Antibody replacements against a Nitrospirillum phage repressor

The antibody covered a surface of strands and loops, mixing nonpolar side chains, charged groups and exposed backbone, on Nitrospirillum phage repressor protein C with HTH and peptidase S24 domain. All structures and binding changes here were computed, not measured.

Target sequence: MIIPTATASVTPRFMPVEGDSMEPTLRPGDLVAVVPVNSWCGPGLYALEVLPGALELFRCQSDYRGGIVLSRDNPRYSTRTVDQEWFLGALAAKVAGTLNLLDRQLLESRAP

Starting Fv, numbered sequentially along each chain: VH: EVQLVQSGAEVKKPGESLKISCKGSGYSVTDLLIGWVRQMPGKGLEWMGIIYLDNSDTRYSPSFQGQVTISADKSISTAYLQWSSLKASDTAMYYCARVKGYYQSLPFWGQGTLVTVSS VL: DIQMTQSPSSLSASVGDRVTITCRASQSTNGELNWYQQKPGKAPKLLIYADYLLHSGVPSRFSGSGSGTDFTLTISSLQPEDFATYYCQQGYDYPLTFGQGTKVEVK

The two are predicted to dock like this:
């Protein structure tokens, strides 16, 4: 029996959403699944270390001129463009997906 | 391009005070965390503590709490490690390193400061 | 405190060998296990962070694997410049802690 190994998986980590910057897409208390990365992995949601130990979520897109546009899904927040060096220095992870919590108490409970 | 330059080697006697420095250049906002690591002769690496240069918040390993003082001067991008009264057992190589705040890895290291305390 | 235990303490190897070094944590490091290389008289250099990510400029013959409490650094084909001492380090909880080191020596 040949068991395929071509579908290697990366174990994502869960990160709670804080603040309202990604509303309405993500709300405070939502969980995102993140995968640590150290290079540009295409457009999408990234966790960036903008202050030491503090990760924030940004929607990132290439500006096709060597920069990366950082935006928030909440329109109250402004957009800014950073260069590749800045982006890579802040880069911690990319969001692979979100967790749709159906029973939050089950995650917090130790019930047998 | 980030560089950490430490002060030169020191030869001291027990009971003397000492303050060594770690000066950074090429800083970004994420470069403001500086950790100190001790390596005694022939031994491994030991975490001593960390300082956030922006506000001088410090955290010590319990083994070093009260044994050394970690401090900083933000205006010159410099962290310090100091002893009020050296012991022979303080003989070691002392490294500073930039700490990546999220994973708490040490991607950039100073060249080390050798401290020799002989009675 | 999270204790980090490396094995072996030393090993002898030849150029071209596959070298495997293990690190065990006394409790989960939650994806924050880092590896360093140190040569005599030099500062350590970061090789691997976040369990498996290669630091910039590190050759692809180095890899990190494992999760939770059990981790492995692998050098797929040892090169002359790889004779050094290797340390694991957890970045999850204070105080940060290092393994005691593994010396890779010429056979």
């Amino acid at each position: 029996m040949i068991i395929p190994t071509a579908t290697a998986s990366v174990t994502p980590r869960f990160m709670p959403v804080e603040g309202d910057s990604m509303e309405p897409t993500l709300r405070p208390g939502d969980l995102v699944a993140v995968v640590p990365v150290n290079s540009w992995c295409g457009p999408g949601l990234y966790a960036l270390e903008v202050l030491p130990g503090a990760l924030e979520l940004f929607r990132c897109q290439s500006d096709y001129r060597g920069g990366i546009v950082l935006s928030r899904d909440n329109p109250r927040y402004s957009t800014r463009t950073v260069d590749q060096e800045w982006f890579l220095g802040a880069l911690a992870a990319k969001v692979a997906g979100t967790l749709n919590l159906l029973d939050r108490q089950l995650l917090e409970s130790r019930a047998p | 391009e980030v560089q950490l330059v430490q002060s030169g080697a020191e030869v001291k006697k027990p009971g003397e005070s000492l303050k060594i420095s770690c000066k950074g250049s090429g800083y970004s906002v994420t470069d403001l965390l500086i950790g100190w690591v001790r390596q005694m002769p022939g031994k491994g690496l030991e975490w001593m503590g960390i300082i956030y240069l922006d506000n001088s918040d410090t955290r010590y390993s319990p083994s070093f709490q009260g044994q050394v003082t970690i401090s900083a001067d933000k205006s010159i991008s410099t962290a310090y490690l100091q002893w009020s009264s050296l012991k022979a057992s303080d003989t070691a190589m002392y490294y500073c390193a930039r700490v990546k705040g999220y994973y708490q890895s040490l991607p950039f290291w100073g060249q080390g400061t050798l401290v020799t305390v002989s009675s | 405190d999270i204790q980090m235990t490396q094995s072996p303490s030393s090993l002898s190897a030849s150029v071209g060998d596959r070298v495997t070094i293990t690190c065990r944590a006394s409790q989960s490091t939650n994806g924050e296990l880092n590896w360093y290389q140190q040569k005599p008289g030099k500062a350590p250099k970061l090789l691997i962070y976040a369990d498996y990510l290669l630091h910039s400029g590190v050759p692809s013959r180095f890899s990190g694997s494992g999760s939770g409490t059990d981790f492995t650094l692998t050098i797929s084909s040892l090169q002359p410049e790889d004779f050094a001492t290797y340390y694991c380090q957890q970045g999850y909880d204070y105080p940060l802690t290092f393994g005691q080191g593994t010396k890779v020596e010429v056979k």

Initially, VH Leu33 and Tyr52 rested against target Pro52, while CDR-H3 engaged target Glu49 and Ala92. CDR-L2 lay along target Pro36 to Asn38, and VL Asp51 formed a salt bridge with target Arg13.

In the first step, the VL Leu33→Val replacement enhanced predicted affinity and gave the new parent, the design on which further changes were made. Neither side chain held a steady target contact, but packing appeared between VH Tyr103 and target Ala92, and between VL Tyr52 and target Pro36. The smaller valine may have let the loops settle differently.

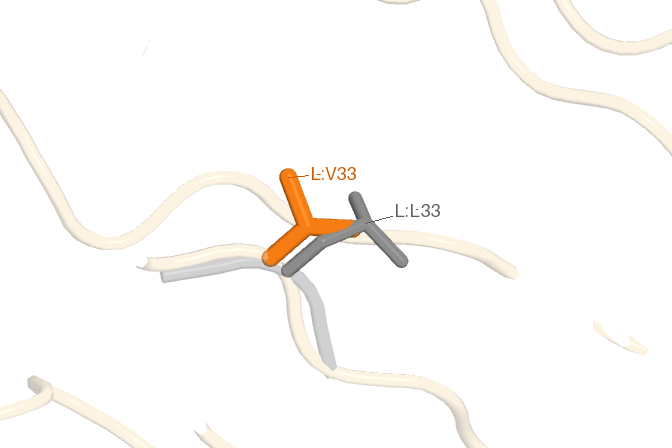
VL Leu33→Val has no target residue close enough to draw; close-ups show old side chains in gray, new ones in orange and target residues in blue. In every panel, a dashed line is a polar contact in that particular model; the discussion ignores those that don't recur across predictions.

With VL Gly31→Glu + VL Tyr49→Arg, interaction was predicted to be strongly disfavoured. The glycine backbone had hydrogen-bonded to target Arg13, and the framework tyrosine had grazed target Asn38. The variant could not be placed reliably, and neither new charge could be blamed alone.

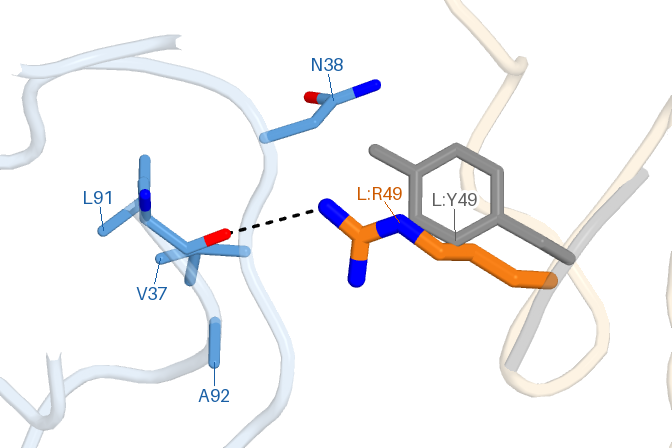
VL Tyr49→Arg is shown with target Val37, Asn38, Leu91 and Ala92.

VL Asn30→Asp greatly weakened predicted binding. The CDR-L1 asparagine had only brushed target Arg13. An acid beside arginine might seem attractive, yet no dependable binding arrangement emerged, a loss that the light original contact did not explain.

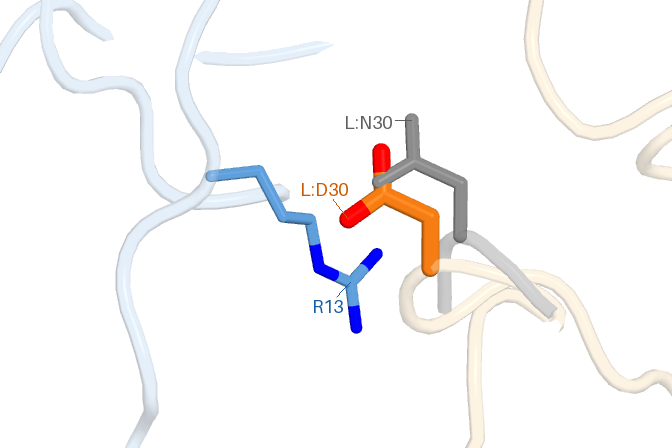
VL Asn30→Asp is overlaid on the parent's pose beside target Arg13.

The VH Thr30→Ser + VL Asn30→Asp + VL His55→Gln combination sharply reduced predicted affinity and left the pose uncertain. The threonine had skimmed target Glu49, Val50 and Pro52, while the histidine had no stable contact. The aspartate, already damaging alone, may have been sufficient.

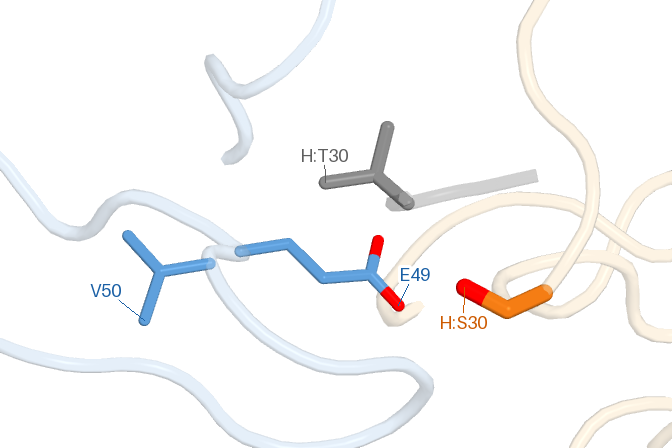
VH Thr30→Ser is overlaid on the parent's pose near target Glu49 and Val50.

With VH Tyr103→Thr, the modelled interaction was heavily disfavoured. This CDR-H3 tyrosine had lain against target Pro36 and Ala92 and hydrogen-bonded to the latter's backbone. No convincing complex formed, suggesting that this parent depended on contacts beyond threonine's short reach.

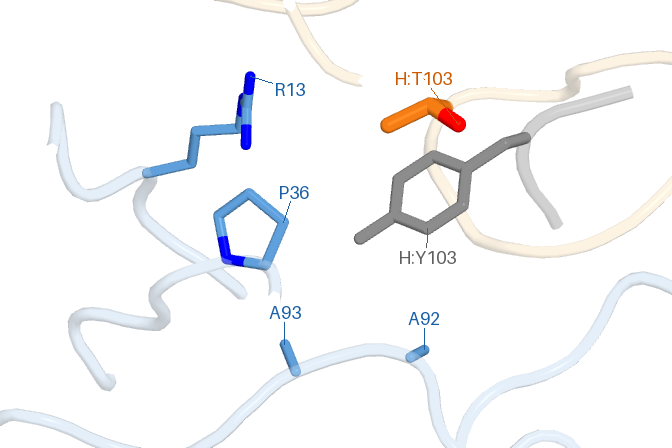
VH Tyr103→Thr is shown with target Arg13, Pro36, Ala92 and Ala93.

VH Tyr52→Arg + VH Gly101→Leu + VL Leu53→Glu severely weakened computed binding, leaving no reliable pose. The tyrosine had covered target Pro52, the glycine backbone had bonded to target Glu49, and the leucine had spanned target Pro36 to Asn38. Putting charges at two packing sites and bulk on the glycine could each have contributed.

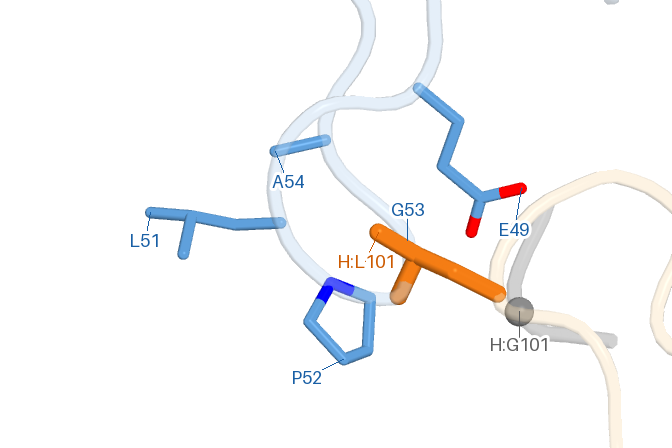
VH Gly101→Leu is overlaid on the parent's pose near target Glu49, Pro52 and Gly53.

The VH Val29→Ile + VH Ser56→Gly + VL Glu32→Phe combination enhanced predicted affinity, and all three were carried forward. VH position 29 lost a faint contact with target Pro52, and VH position 56 had no steady contact before or after. The phenylalanine lightly touched target Arg13, where the glutamate had held no contact, while VH Gly101 lost its bond to target Glu49. These shifts did not clearly explain the gain.

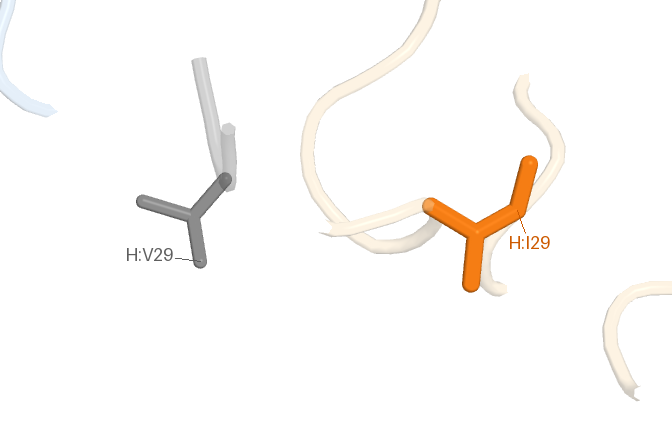
VH Val29→Ile is shown with the old binder overlaid on the new pose and no target residue within drawing range.

With VH Leu33→Tyr + VH Gly101→Leu + VL Asn30→Gly, interaction was expected to be strongly disfavoured. The original leucine had rested on target Pro52, VH Gly101 had grazed target Glu49 and Gly53, and the asparagine had brushed target Pro12 and Arg13. Two larger VH side chains may have crowded the target loop, though there was no trustworthy pose to confirm it.

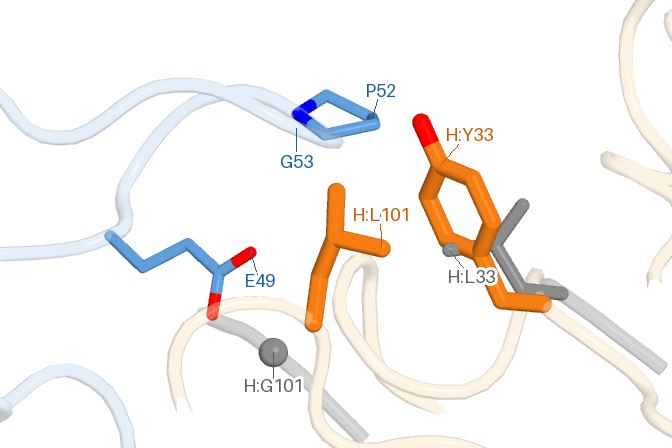
VH Leu33→Tyr + VH Gly101→Leu is shown with target Glu49, Pro52 and Gly53.

VL Tyr52→Met + VL Leu53→Met greatly weakened predicted binding and left the placement unresolved. The tyrosine had packed against target Val10 and Pro36 and bonded to the proline's backbone, while the leucine covered target Pro36 to Asn38. Methionine is nonpolar but flexible, so shape probably mattered here as well as hydrophobicity.

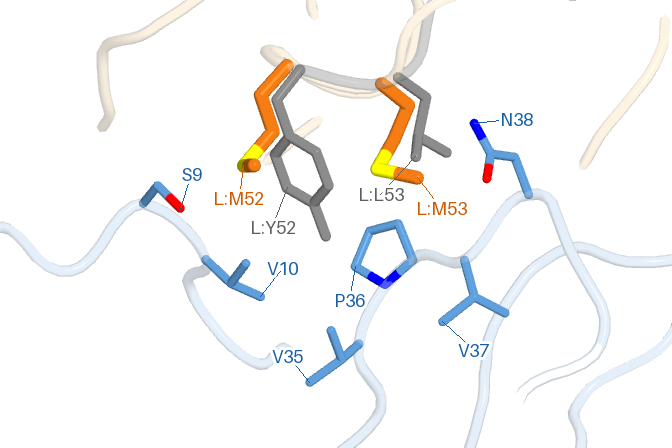
VL Tyr52→Met + VL Leu53→Met is shown with target Val10 and Val35 to Asn38.

The VH Tyr102→Arg + VL Asp51→Gln pair sharply reduced computed affinity, with no credible pose. The tyrosine had leaned on target Leu55 and bonded through its backbone to target Glu49; the aspartate had paired with target Arg13. Losing either the aromatic packing or the salt bridge could have been costly.

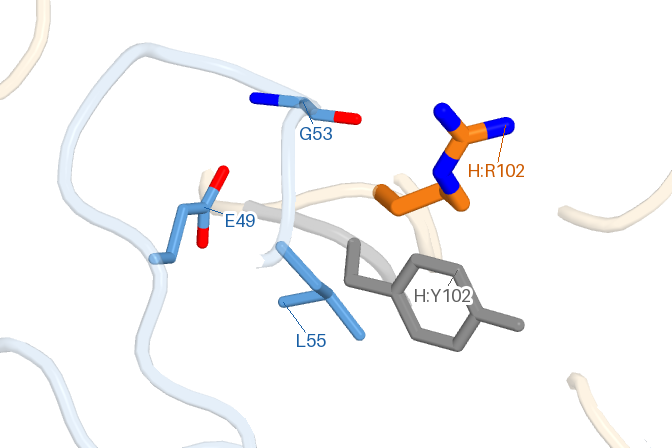
VH Tyr102→Arg is overlaid on the parent's pose near target Glu49, Gly53 and Leu55.

With VH Gln104→Leu, the predicted interaction was essentially unaffected, and the parent was kept. Neither CDR-H3 residue steadily touched the target. VH Gly101 regained its bond to target Glu49, VH Tyr102 met target Ala92, and VL Phe32 met target Pro36, but these extra contacts brought no clear benefit.

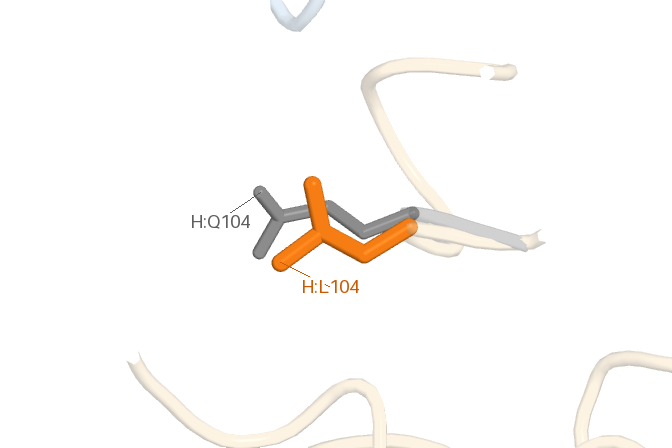
VH Gln104→Leu is shown with no target residue near enough to draw.

VH Tyr103→Thr + VL Leu96→Ile improved predicted binding and became the parent. Threonine gave up the tyrosine's contacts with target Pro36 and Ala92, and VL position 96, in CDR-L3, had no steady contact either way. Elsewhere, backbone hydrogen bonds formed from VH Gly101 to target Glu49 and from VL Asn30 to target Arg13, and VH Tyr102 packed against target Ala92. The same threonine had been very harmful earlier, so its effect apparently depended on VL Ile96, the three replacements inherited since, or both.

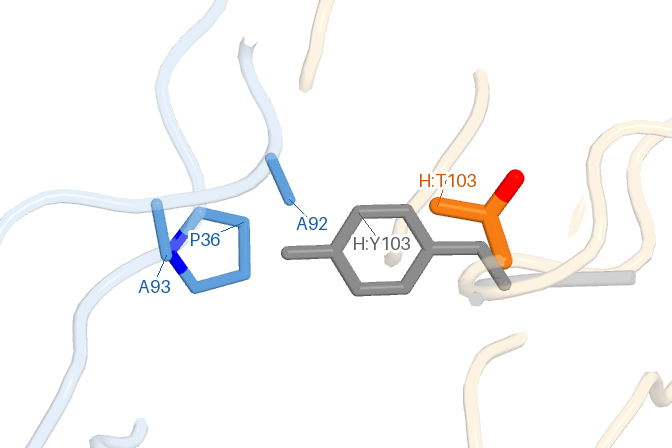
VH Tyr103→Thr is shown with target Pro36, Ala92 and Ala93.

The VH Gly101→Arg replacement greatly reduced predicted affinity. Arginine lay against target Gly53 and bonded to its backbone, but the backbone bonds from VH positions 101 and 102 to target Glu49 disappeared, as did VH Leu33's packing against target Pro52. Together with both leucine variants at VH position 101, this suggested that bulk there prevented a close backbone approach.

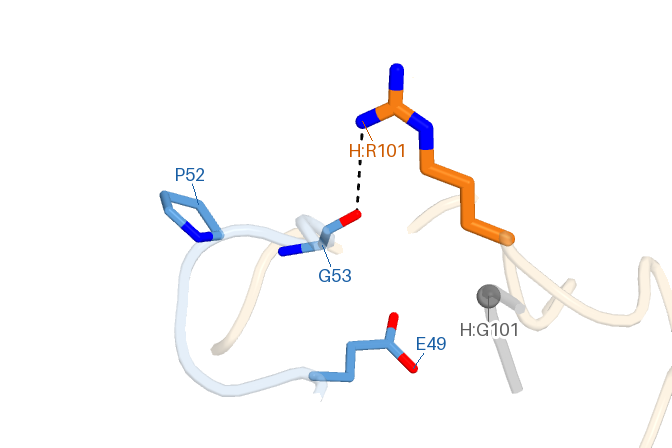
VH Gly101→Arg is shown with target Glu49, Pro52 and Gly53.

With VL Pro95→Arg, interaction was predicted to be favoured, and the replacement was retained. Neither residue made a lasting target contact, and VL Ala50 stopped packing against target Pro36. Removing proline may have relaxed CDR-L3, but the contacts offered no explanation.

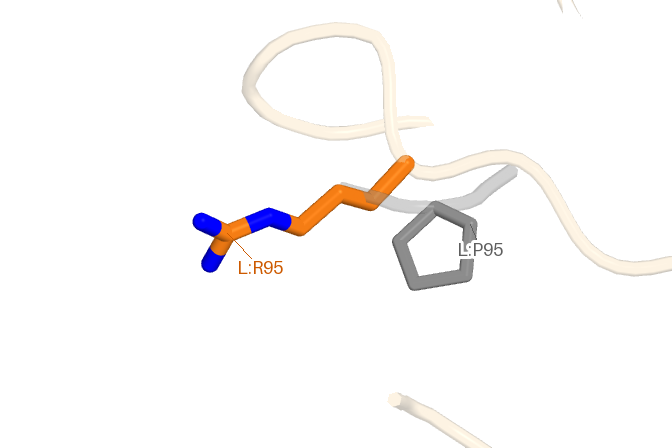
VL Pro95→Arg is shown with no target residue within drawing range.

VL Gly31→Ala + VL Phe32→Leu + VL Tyr52→Arg weakened modelled binding and was not kept. Each position preserved its target contacts: alanine with Arg13, leucine with Arg13 and Pro36, and arginine with Val10 and Pro36. VH Tyr102 even gained target Pro36, and VL Asn30 added contacts with target Arg13 and Phe14. However, VL Leu54 lost its backbone bond to target Asn38, which, with the removal of two aromatic rings, may have outweighed those gains.

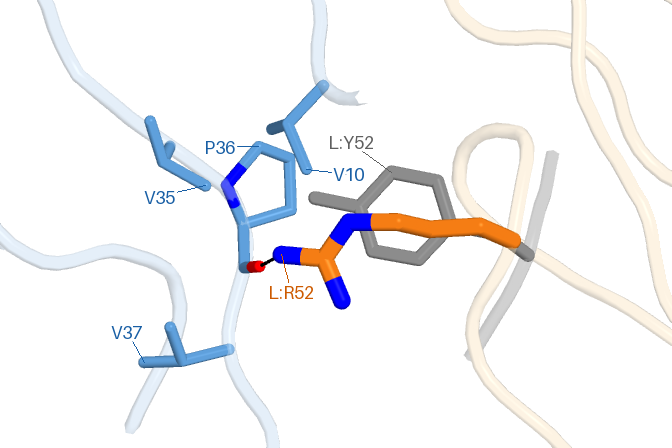
VL Tyr52→Arg is shown with target Val10, Val35, Pro36 and Val37.

The best design carried VH Val29→Ile + Ser56→Gly + Tyr103→Thr and VL Glu32→Phe + Leu33→Val + Pro95→Arg + Leu96→Ile. It was predicted to bind far better than the start, with moderate confidence in its interface.

Final sequence: VH: EVQLVQSGAEVKKPGESLKISCKGSGYSITDLLIGWVRQMPGKGLEWMGIIYLDNGDTRYSPSFQGQVTISADKSISTAYLQWSSLKASDTAMYYCARVKGYTQSLPFWGQGTLVTVSS VL: DIQMTQSPSSLSASVGDRVTITCRASQSTNGFVNWYQQKPGKAPKLLIYADYLLHSGVPSRFSGSGSGTDFTLTISSLQPEDFATYYCQQGYDYRITFGQGTKVEVK

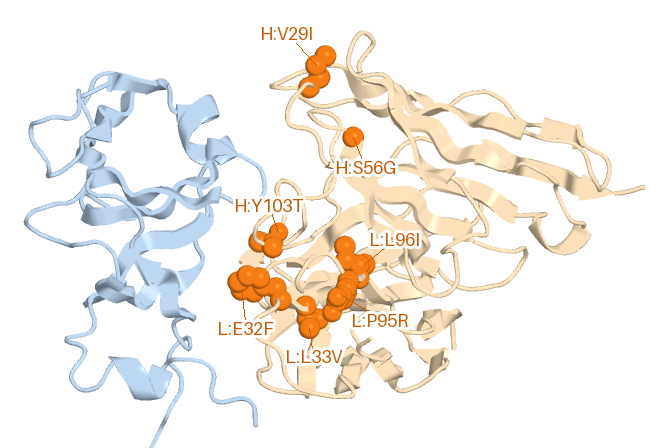
The final complex shows the target in pale blue and the binder in pale orange, with side chains that differ from the start as orange spheres.

Overall, the predictions favoured glycine at VH 101 and tyrosine at VH 102, their backbones meeting target Glu49, with nonpolar VH Leu33 and aromatic VH Tyr52 against target Pro52. Around target Arg13, they favoured acidic VL Asp51, neutral VL Asn30, small VL Gly31 and aromatic VL Phe32. Along target Pro36 to Asn38, they favoured the ring of VL Tyr52, the branched side chain of VL Leu53 and a backbone bond from VL Leu54. Many of these preferences rested on combined replacements and remained tentative. Gains came largely in steps that altered residues outside the direct contacts. The changes to avoid were bulk at VH 101, aspartate at VL 30 and, less certainly, new charges at the packing positions.